User: What is the target?

Expert: It is a bacterial methylated-DNA--[protein]-cysteine S-methyltransferase, a DNA repair enzyme, or possibly one domain of it.

User: Here is its sequence: MNTQIHFGFFKSSLGLVAVAASARGVCSITLGDSAAALARDLGQRFREARLTRDDAKLRRELDAVAAFIDDPARGLDLPLDLVGTDFQRRVWRALREIPAGETLSYAEVARRIDAPKSFRAVAQACGANRIALAIPCHRVVRGDGGISGYRWGVDRKRVLLEREARS

And here is the starting nanobody, numbered sequentially along the chain: QVQLVESGGGSVQAGGSLRLSCAASGYNFSRGFVAWFRQAPGKGDERVAVIIPRIRSTNYADSVKGRFTISQDNAKNTVYLQMNSLKPEDTALYYCASPDPRSGGRGKPNWGQGTQVTVSS

The two are predicted to dock like this:
Amino acid sequence: MNTQIHFGFFKSSLGLVAVAASARGVCSITLGDSAAALARDLGQRFREARLTRDDAKLRRELDAVAAFIDDPARGLDLPLDLVGTDFQRRVWRALREIPAGETLSYAEVARRIDAPKSFRAVAQACGANRIALAIPCHRVVRGDGGISGYRWGVDRKRVLLEREARS
Amino acid sequence: QVQLVESGGGSVQAGGSLRLSCAASGYNFSRGFVAWFRQAPGKGDERVAVIIPRIRSTNYADSVKGRFTISQDNAKNTVYLQMNSLKPEDTALYYCASPDPRSGGRGKPNWGQGTQVTVSS
């Protein structure tokens, strides 16, 4: 049975945002500069799914993500369809507990999931995140105080963190 | 409970300097941000400076840029606002804010009570 995924776009202060959802919930949030590139990335990520653009079907999800980008203090509590290893899901759950305006190091996340020696694997799980914002991997940084990489660009990570400090 | 205590306010002539302190208990500033706000008589709150220690980010309102400097001392869990070249327009109640750990991830700030700064002509 082919999984049906609907997706939509909106323009934000952080560029174009793509939101995709299955029947189980939001399965992808990505940021970029080109709708064609974002749609291609969805197609590559979900090769076995039927992808249909339908902004109207996703109106509530698109509005929620847009509101979060403008005011992160309001939070982003969308039903998520998480696909990943058991370890990845443990990491992503721990990330969701980091409040807006706070950060953790990769080592601190590793300690929170009771795997204190696994900080490199935590970093890999952060990089494997398919759902920007709702799984807030932008809130995880290096322990030495440097801003680390971000799948959707270091500049967007810095803006998100600075905006979360304004709330 | 998080408590924020501001100090260092007072009266100064225009062109003078003051250094404000924001000391925290119950919250480690290194995990979050610290912001300085001010409220002038009859006006709304203005965010004048923010520091995010872990990513070494500072940001200033245009009205104070070049004159104010935010800094931190992690050993004392204290954030400072150095205010130079003060103007009468800088007269306000100055207070700091940080994330409230009780907010459940919503990022609502916790506030201090403030310290008064008065700049005379």

Where does it sit?

Expert: Every structure and binding outcome here is a computational prediction, not a measurement. The site spans the target's loops around T103 and V141 and its helix around A165. The binder's R31 and F33, in CDR1, meet the T103 loop, while its CDR2 residues I52, R54, I55 and S57 reach E108, V141 and the helix.

User: How would I55T change the predicted interaction with the target?

Expert: It would weaken it. The binder's I55 nestles against the target's V141, I147 and L161, and with threonine no reliable pose emerges. A smaller, polar side chain probably suits this hydrophobic patch poorly. The starting design remains the incumbent, the best so far.

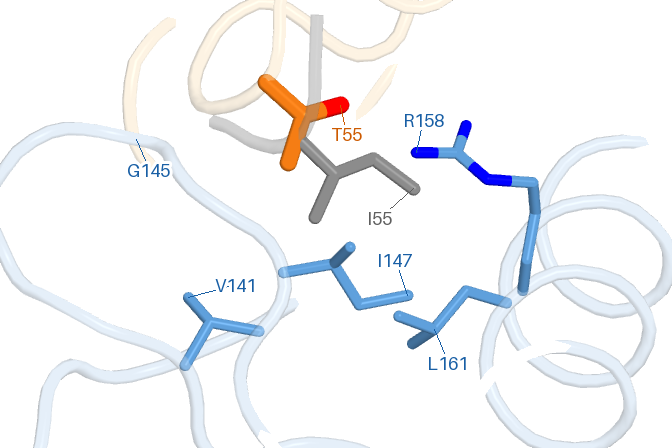
I55T laid onto the earlier pose near the target's V141, I147 and L161, with the old side chain gray, the new orange and target residues blue. Each close-up shows one of several predicted models, with close polar atoms joined by dashes; the description keeps to bonds found in a majority of the models.

User: Might the Y27G/G32R/P101I variant be expected to bind more poorly?

Expert: Yes, poorer binding is expected. All three original residues graze the target's E102, and the variant has no dependable placement. Replacing glycine or proline may disturb the CDR loops, but no single change can be blamed.

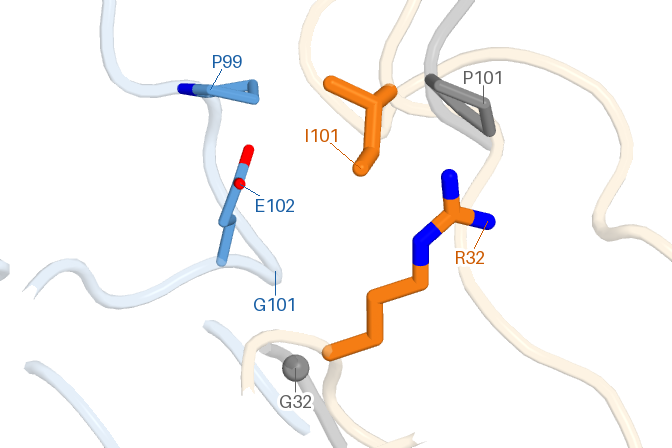
P101I and G32R beside the target's P99, G101 and E102.

User: So if I introduce R106G/P109K, does predicted binding go down?

Expert: No, it goes up, making this the incumbent. In CDR3, position 106 goes from brushing the target's A73 and R74 to brushing only A73. P109 has no stable contact, whereas K109 hydrogen-bonds to the backbone of the target's S167. That bond is a plausible cause, though the changes come together.

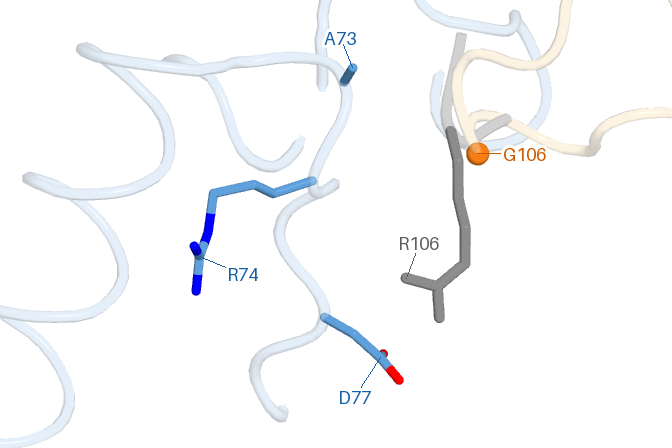
R106G near the target's A73, R74 and D77.

User: What would P99T/P101D/G106R do to the modelled interaction?

Expert: It would weaken it greatly, leaving the pose uncertain. In the incumbent, the binder's P99 rests on the target's G101 and E102, its P101 skims E102, and its G106 skims A73. Losing two prolines could loosen CDR3, and aspartate could repel E102.

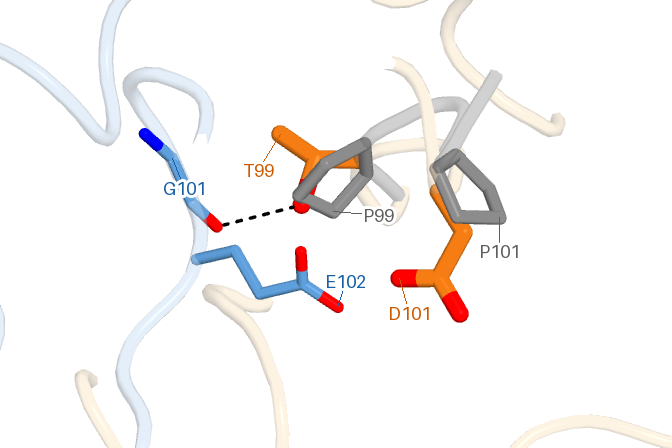
P99T and P101D by the target's G101 and E102.

User: Might F33L/I55T/G105D be expected to bind more poorly?

Expert: Yes, far poorer binding is expected, with no trustworthy pose. The binder's F33 lies against the target's G101 and A165, I55 against I147 and L161, and G105 lightly meets A73, G75, P99 and A100. I55T is already unfavorable alone; shrinking F33 and crowding position 105 may compound that.

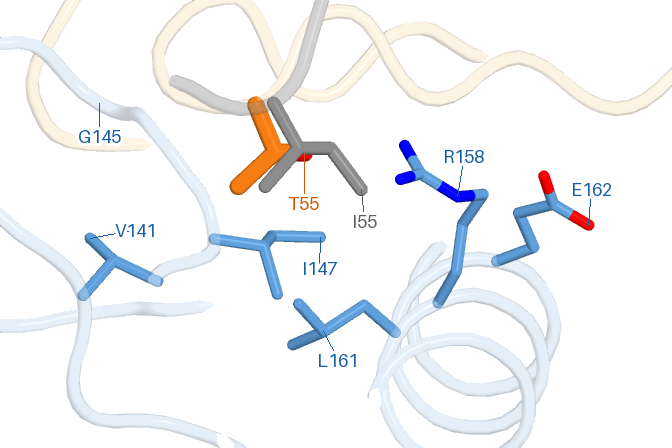
I55T among the target's V141, I147 and L161.

User: If I introduce R31F/F33R/D100N, does predicted binding fall?

Expert: Yes, it drops sharply, and no convincing pose remains. The binder's R31 forms a salt bridge with the target's E102 and backbone hydrogen bonds with T103, despite the like-charged R112 nearby. Phenylalanine cannot keep that bridge, and F33R puts charge on a nonpolar contact. Both may matter more than D100N, as D100 only grazes E102.

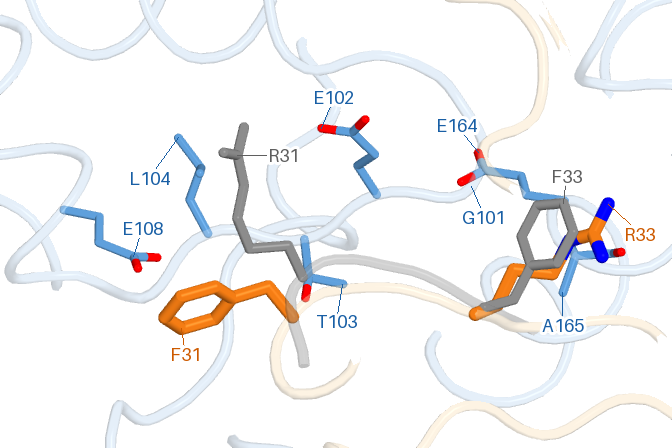
F33R and R31F laid onto the earlier pose near the target's G101, E102, T103 and A165.

User: How would Y27H/P53T/R56H change the predicted interaction?

Expert: It would weaken it severely, with no settled pose. The binder's Y27 just reaches the target's E102, R56 just reaches G145, and P53 makes no lasting contact. Such light contacts don't explain so large a loss.

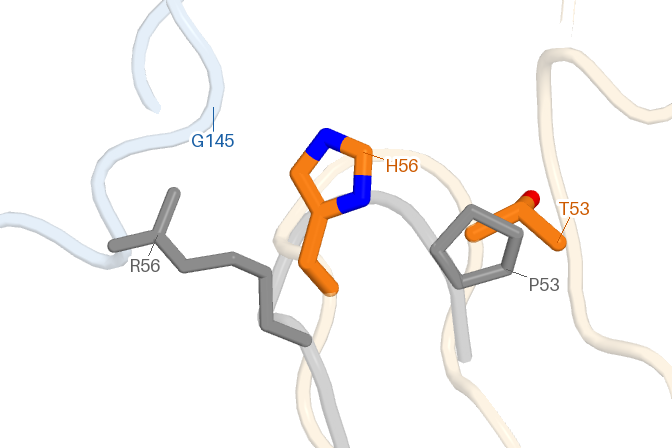
R56H and P53T with the target's G145.

User: Might G106R alone be expected to bind more poorly?

Expert: No; it should bind better, and it becomes the incumbent. Glycine only brushes the target's A73, while arginine hydrogen-bonds to the backbone of R74, presumably helping to anchor CDR3. This restores the starting residue, so the earlier gain points to P109K, and the loss in the step with P99T/P101D points to those proline replacements.

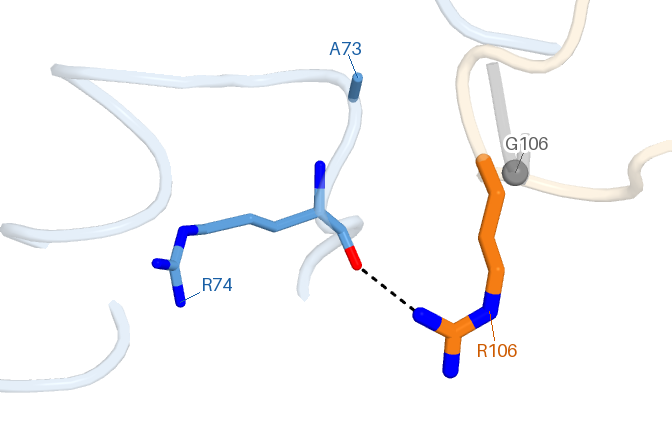
G106R beside the target's A73 and R74.

User: So with N28D/F29L/R102S, does predicted binding go down?

Expert: No, it holds steady, and the incumbent stays. None of these binder positions touches the target consistently, before or after. Elsewhere, the binder's R31 gains a backbone hydrogen bond to the target's T103 while G107 loses one to A73, perhaps an even trade.

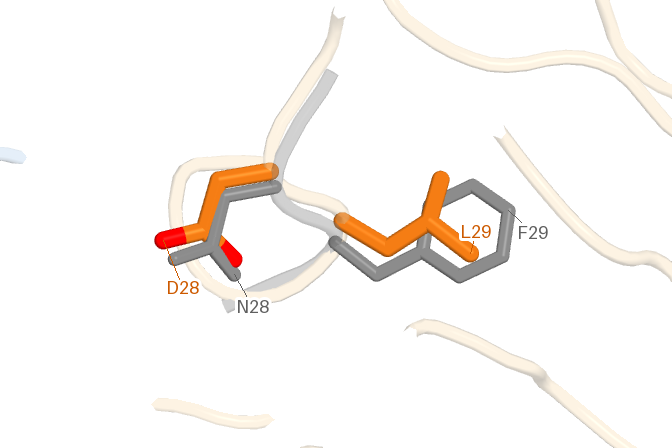
N28D and F29L, with no target residue close enough to draw.

User: How would V50L/R54G/P101S affect the modelled interaction?

Expert: It would weaken it greatly. The binder's R54 forms a salt bridge with the target's E108, bonds to the T103 backbone and leans on V141; glycine leaves only faint contacts. L50 sits more firmly against A165, and position 101 keeps its light touch. The binder's R56 gains a backbone bond to D144, while framework R47 loses one to R166. Removing R54 is the likeliest cause, though it isn't isolated.

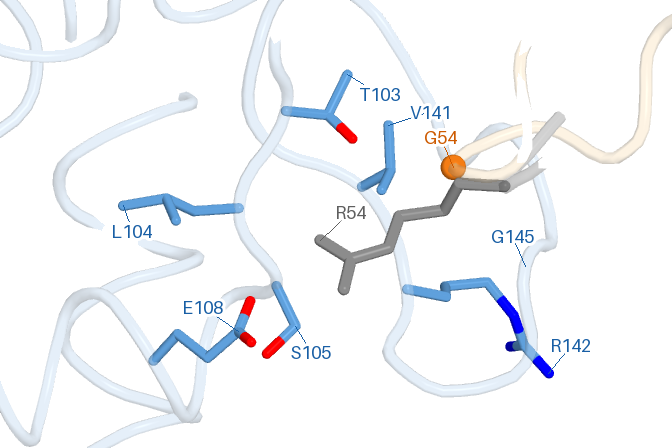
R54G near the target's T103, E108 and V141.

User: Might S30D/P101Y be expected to bind more poorly?

Expert: Yes, much poorer binding is expected. D30 newly grazes the target's T103, and Y101 presses on its P99 and E102, which proline only skims. Meanwhile the binder's Y27 loses its hydrogen bond and packing with E102, and F33 its backbone bond with G101. The bulky tyrosine may be displacing CDR1.

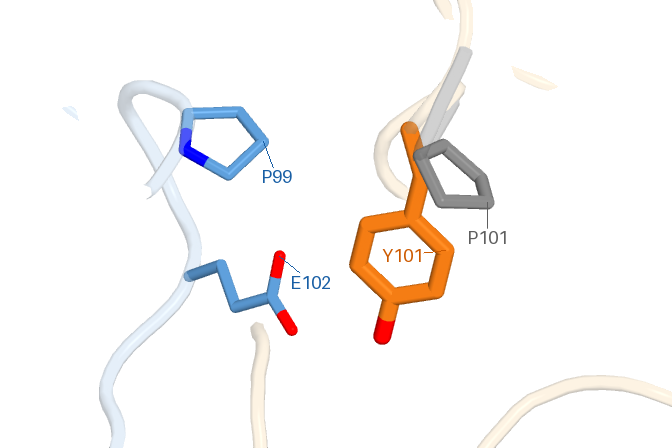
P101Y against the target's P99 and E102.

User: If I introduce only F29L, does predicted binding drop?

Expert: No, it holds steady, so the change isn't kept. Neither side chain engages the target. The binder's R31 again gains a backbone bond as G107 loses one.

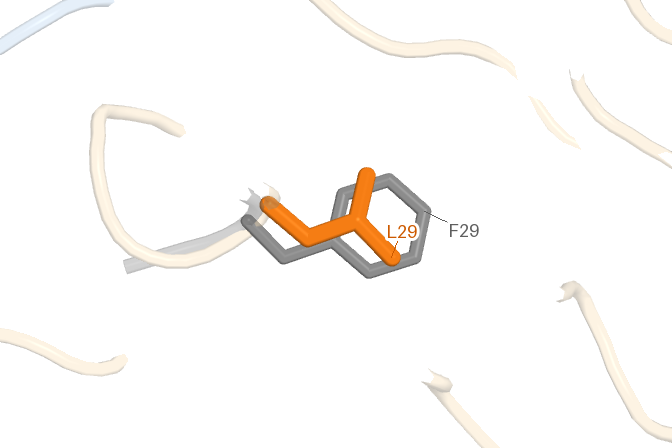
F29L, with no target residue within drawing range.

User: How would G107F change the predicted interaction?

Expert: It would weaken it greatly. Phenylalanine lies against the target's A73, A100 and S167, but the glycine's backbone bond to A73 goes, as does the binder's R106 bond to R74. Since F29L sheds the A73 bond without cost, the likelier problem is a bulky ring pushing CDR3 out of position.

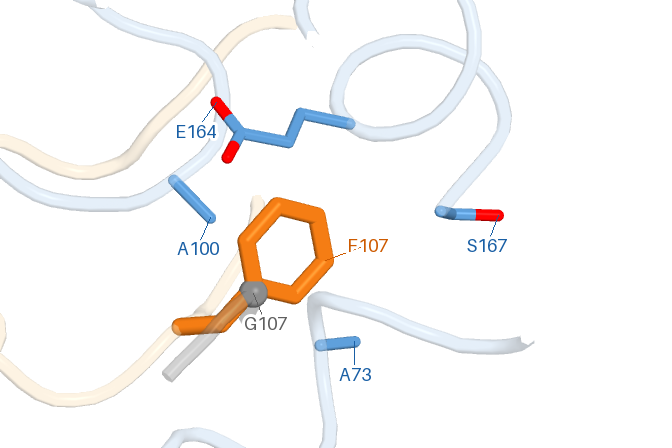
G107F among the target's A73, A100 and S167.

User: Might F29L/R102S be expected to bind more poorly?

Expert: No; binding should be similar, and the incumbent stands. Both positions stay clear of the target. The same exchange of backbone bonds appears, plus a new one between the binder's R54 and the target's G146, with no evident benefit.

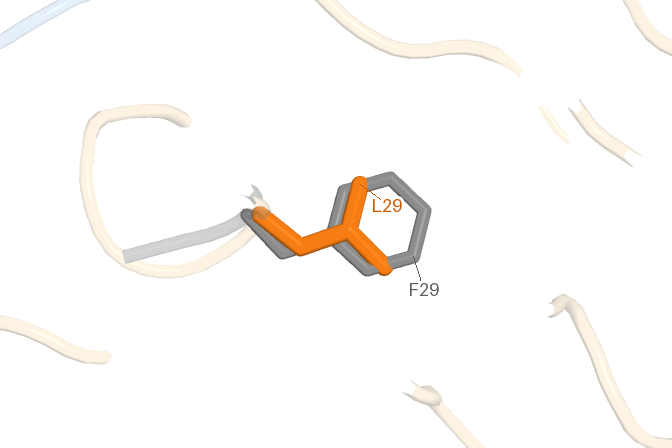
F29L, with no target residue near enough to show.

User: So if I introduce F29L/P53I/R102S, does predicted binding go down?

Expert: No, it goes up, giving a new incumbent. Only P53I separates this from the previous step, so it earns the credit in this background, despite making no stable contact. The binder's I52 now meets the target's L161, I55 meets V141, and R106 meets G75. Its F33 and R54 lose backbone bonds to G101 and T103, and its P99 comes off G101. Replacing proline may let CDR2 settle onto the hydrophobic patch.

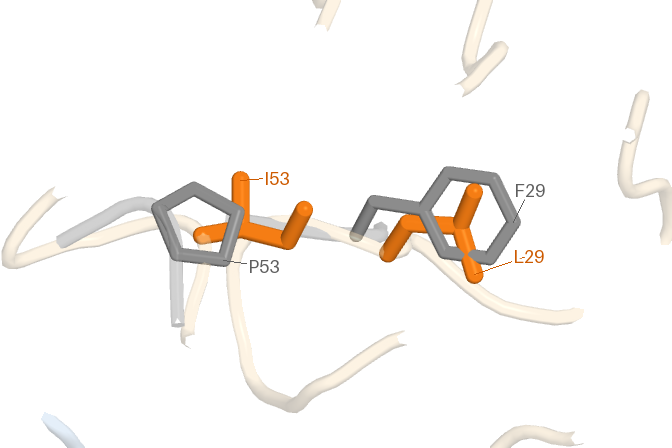
F29L and P53I, with no target residue close enough to draw.

User: How would N28D/I53V/S102R change the predicted interaction?

Expert: It would strengthen it, so this becomes the incumbent. None of the three positions holds a contact before or after, so the contacts don't explain the gain, and no change is isolated.

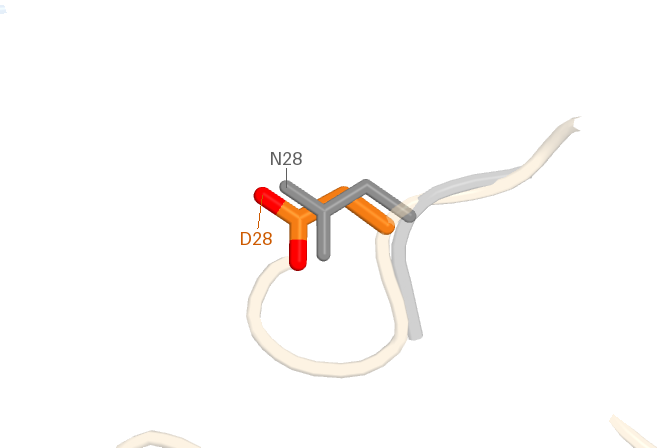
N28D, with no target residue near enough to show.

User: Which design comes out best?

Expert: That last one, which carries N28D/F29L/P53V/P109K relative to the start. It is predicted to bind far better, with a confidently modelled interface.

Its sequence is: QVQLVESGGGSVQAGGSLRLSCAASGYDLSRGFVAWFRQAPGKGDERVAVIIVRIRSTNYADSVKGRFTISQDNAKNTVYLQMNSLKPEDTALYYCASPDPRSGGRGKKNWGQGTQVTVSS

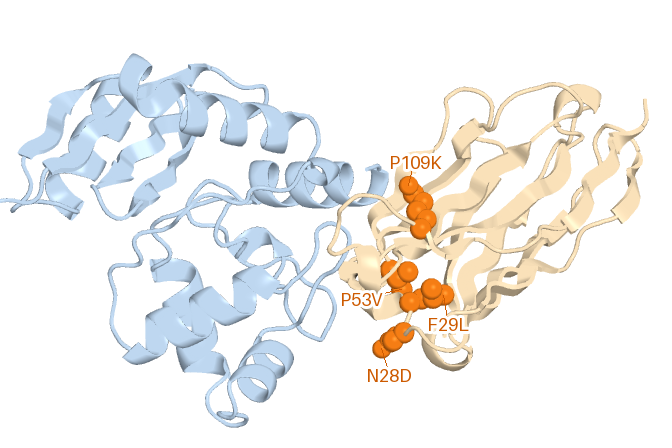
The final complex, with the target pale blue, the binder pale orange and side chains that differ from the start as orange spheres.

User: What does this target want from a binder?

Expert: The predictions favor hydrophobic side chains at binder positions 52 and 55, covering the target's V141, I147 and L161, and phenylalanine at 33 against G101 and A165. They favor positive charge facing the target's acids: R31 with E102, R54 with E108 and, in the final model, R106 with D77. Hydrogen bonds complete the interface, from Y27 to E102, S57 to E162, and R47, R106 and K109 to the backbones of R166, R74 and S167. Just off the interface, valine or isoleucine at 53 appears preferable to proline.

They argue against threonine at 55 and bulk at 107. Replacing the binder's R31, F33, R54, P99 or P101 also looks risky, though that evidence comes only from combined changes. Above all, they disfavor bulk that gains contact at the expense of neighboring hydrogen bonds.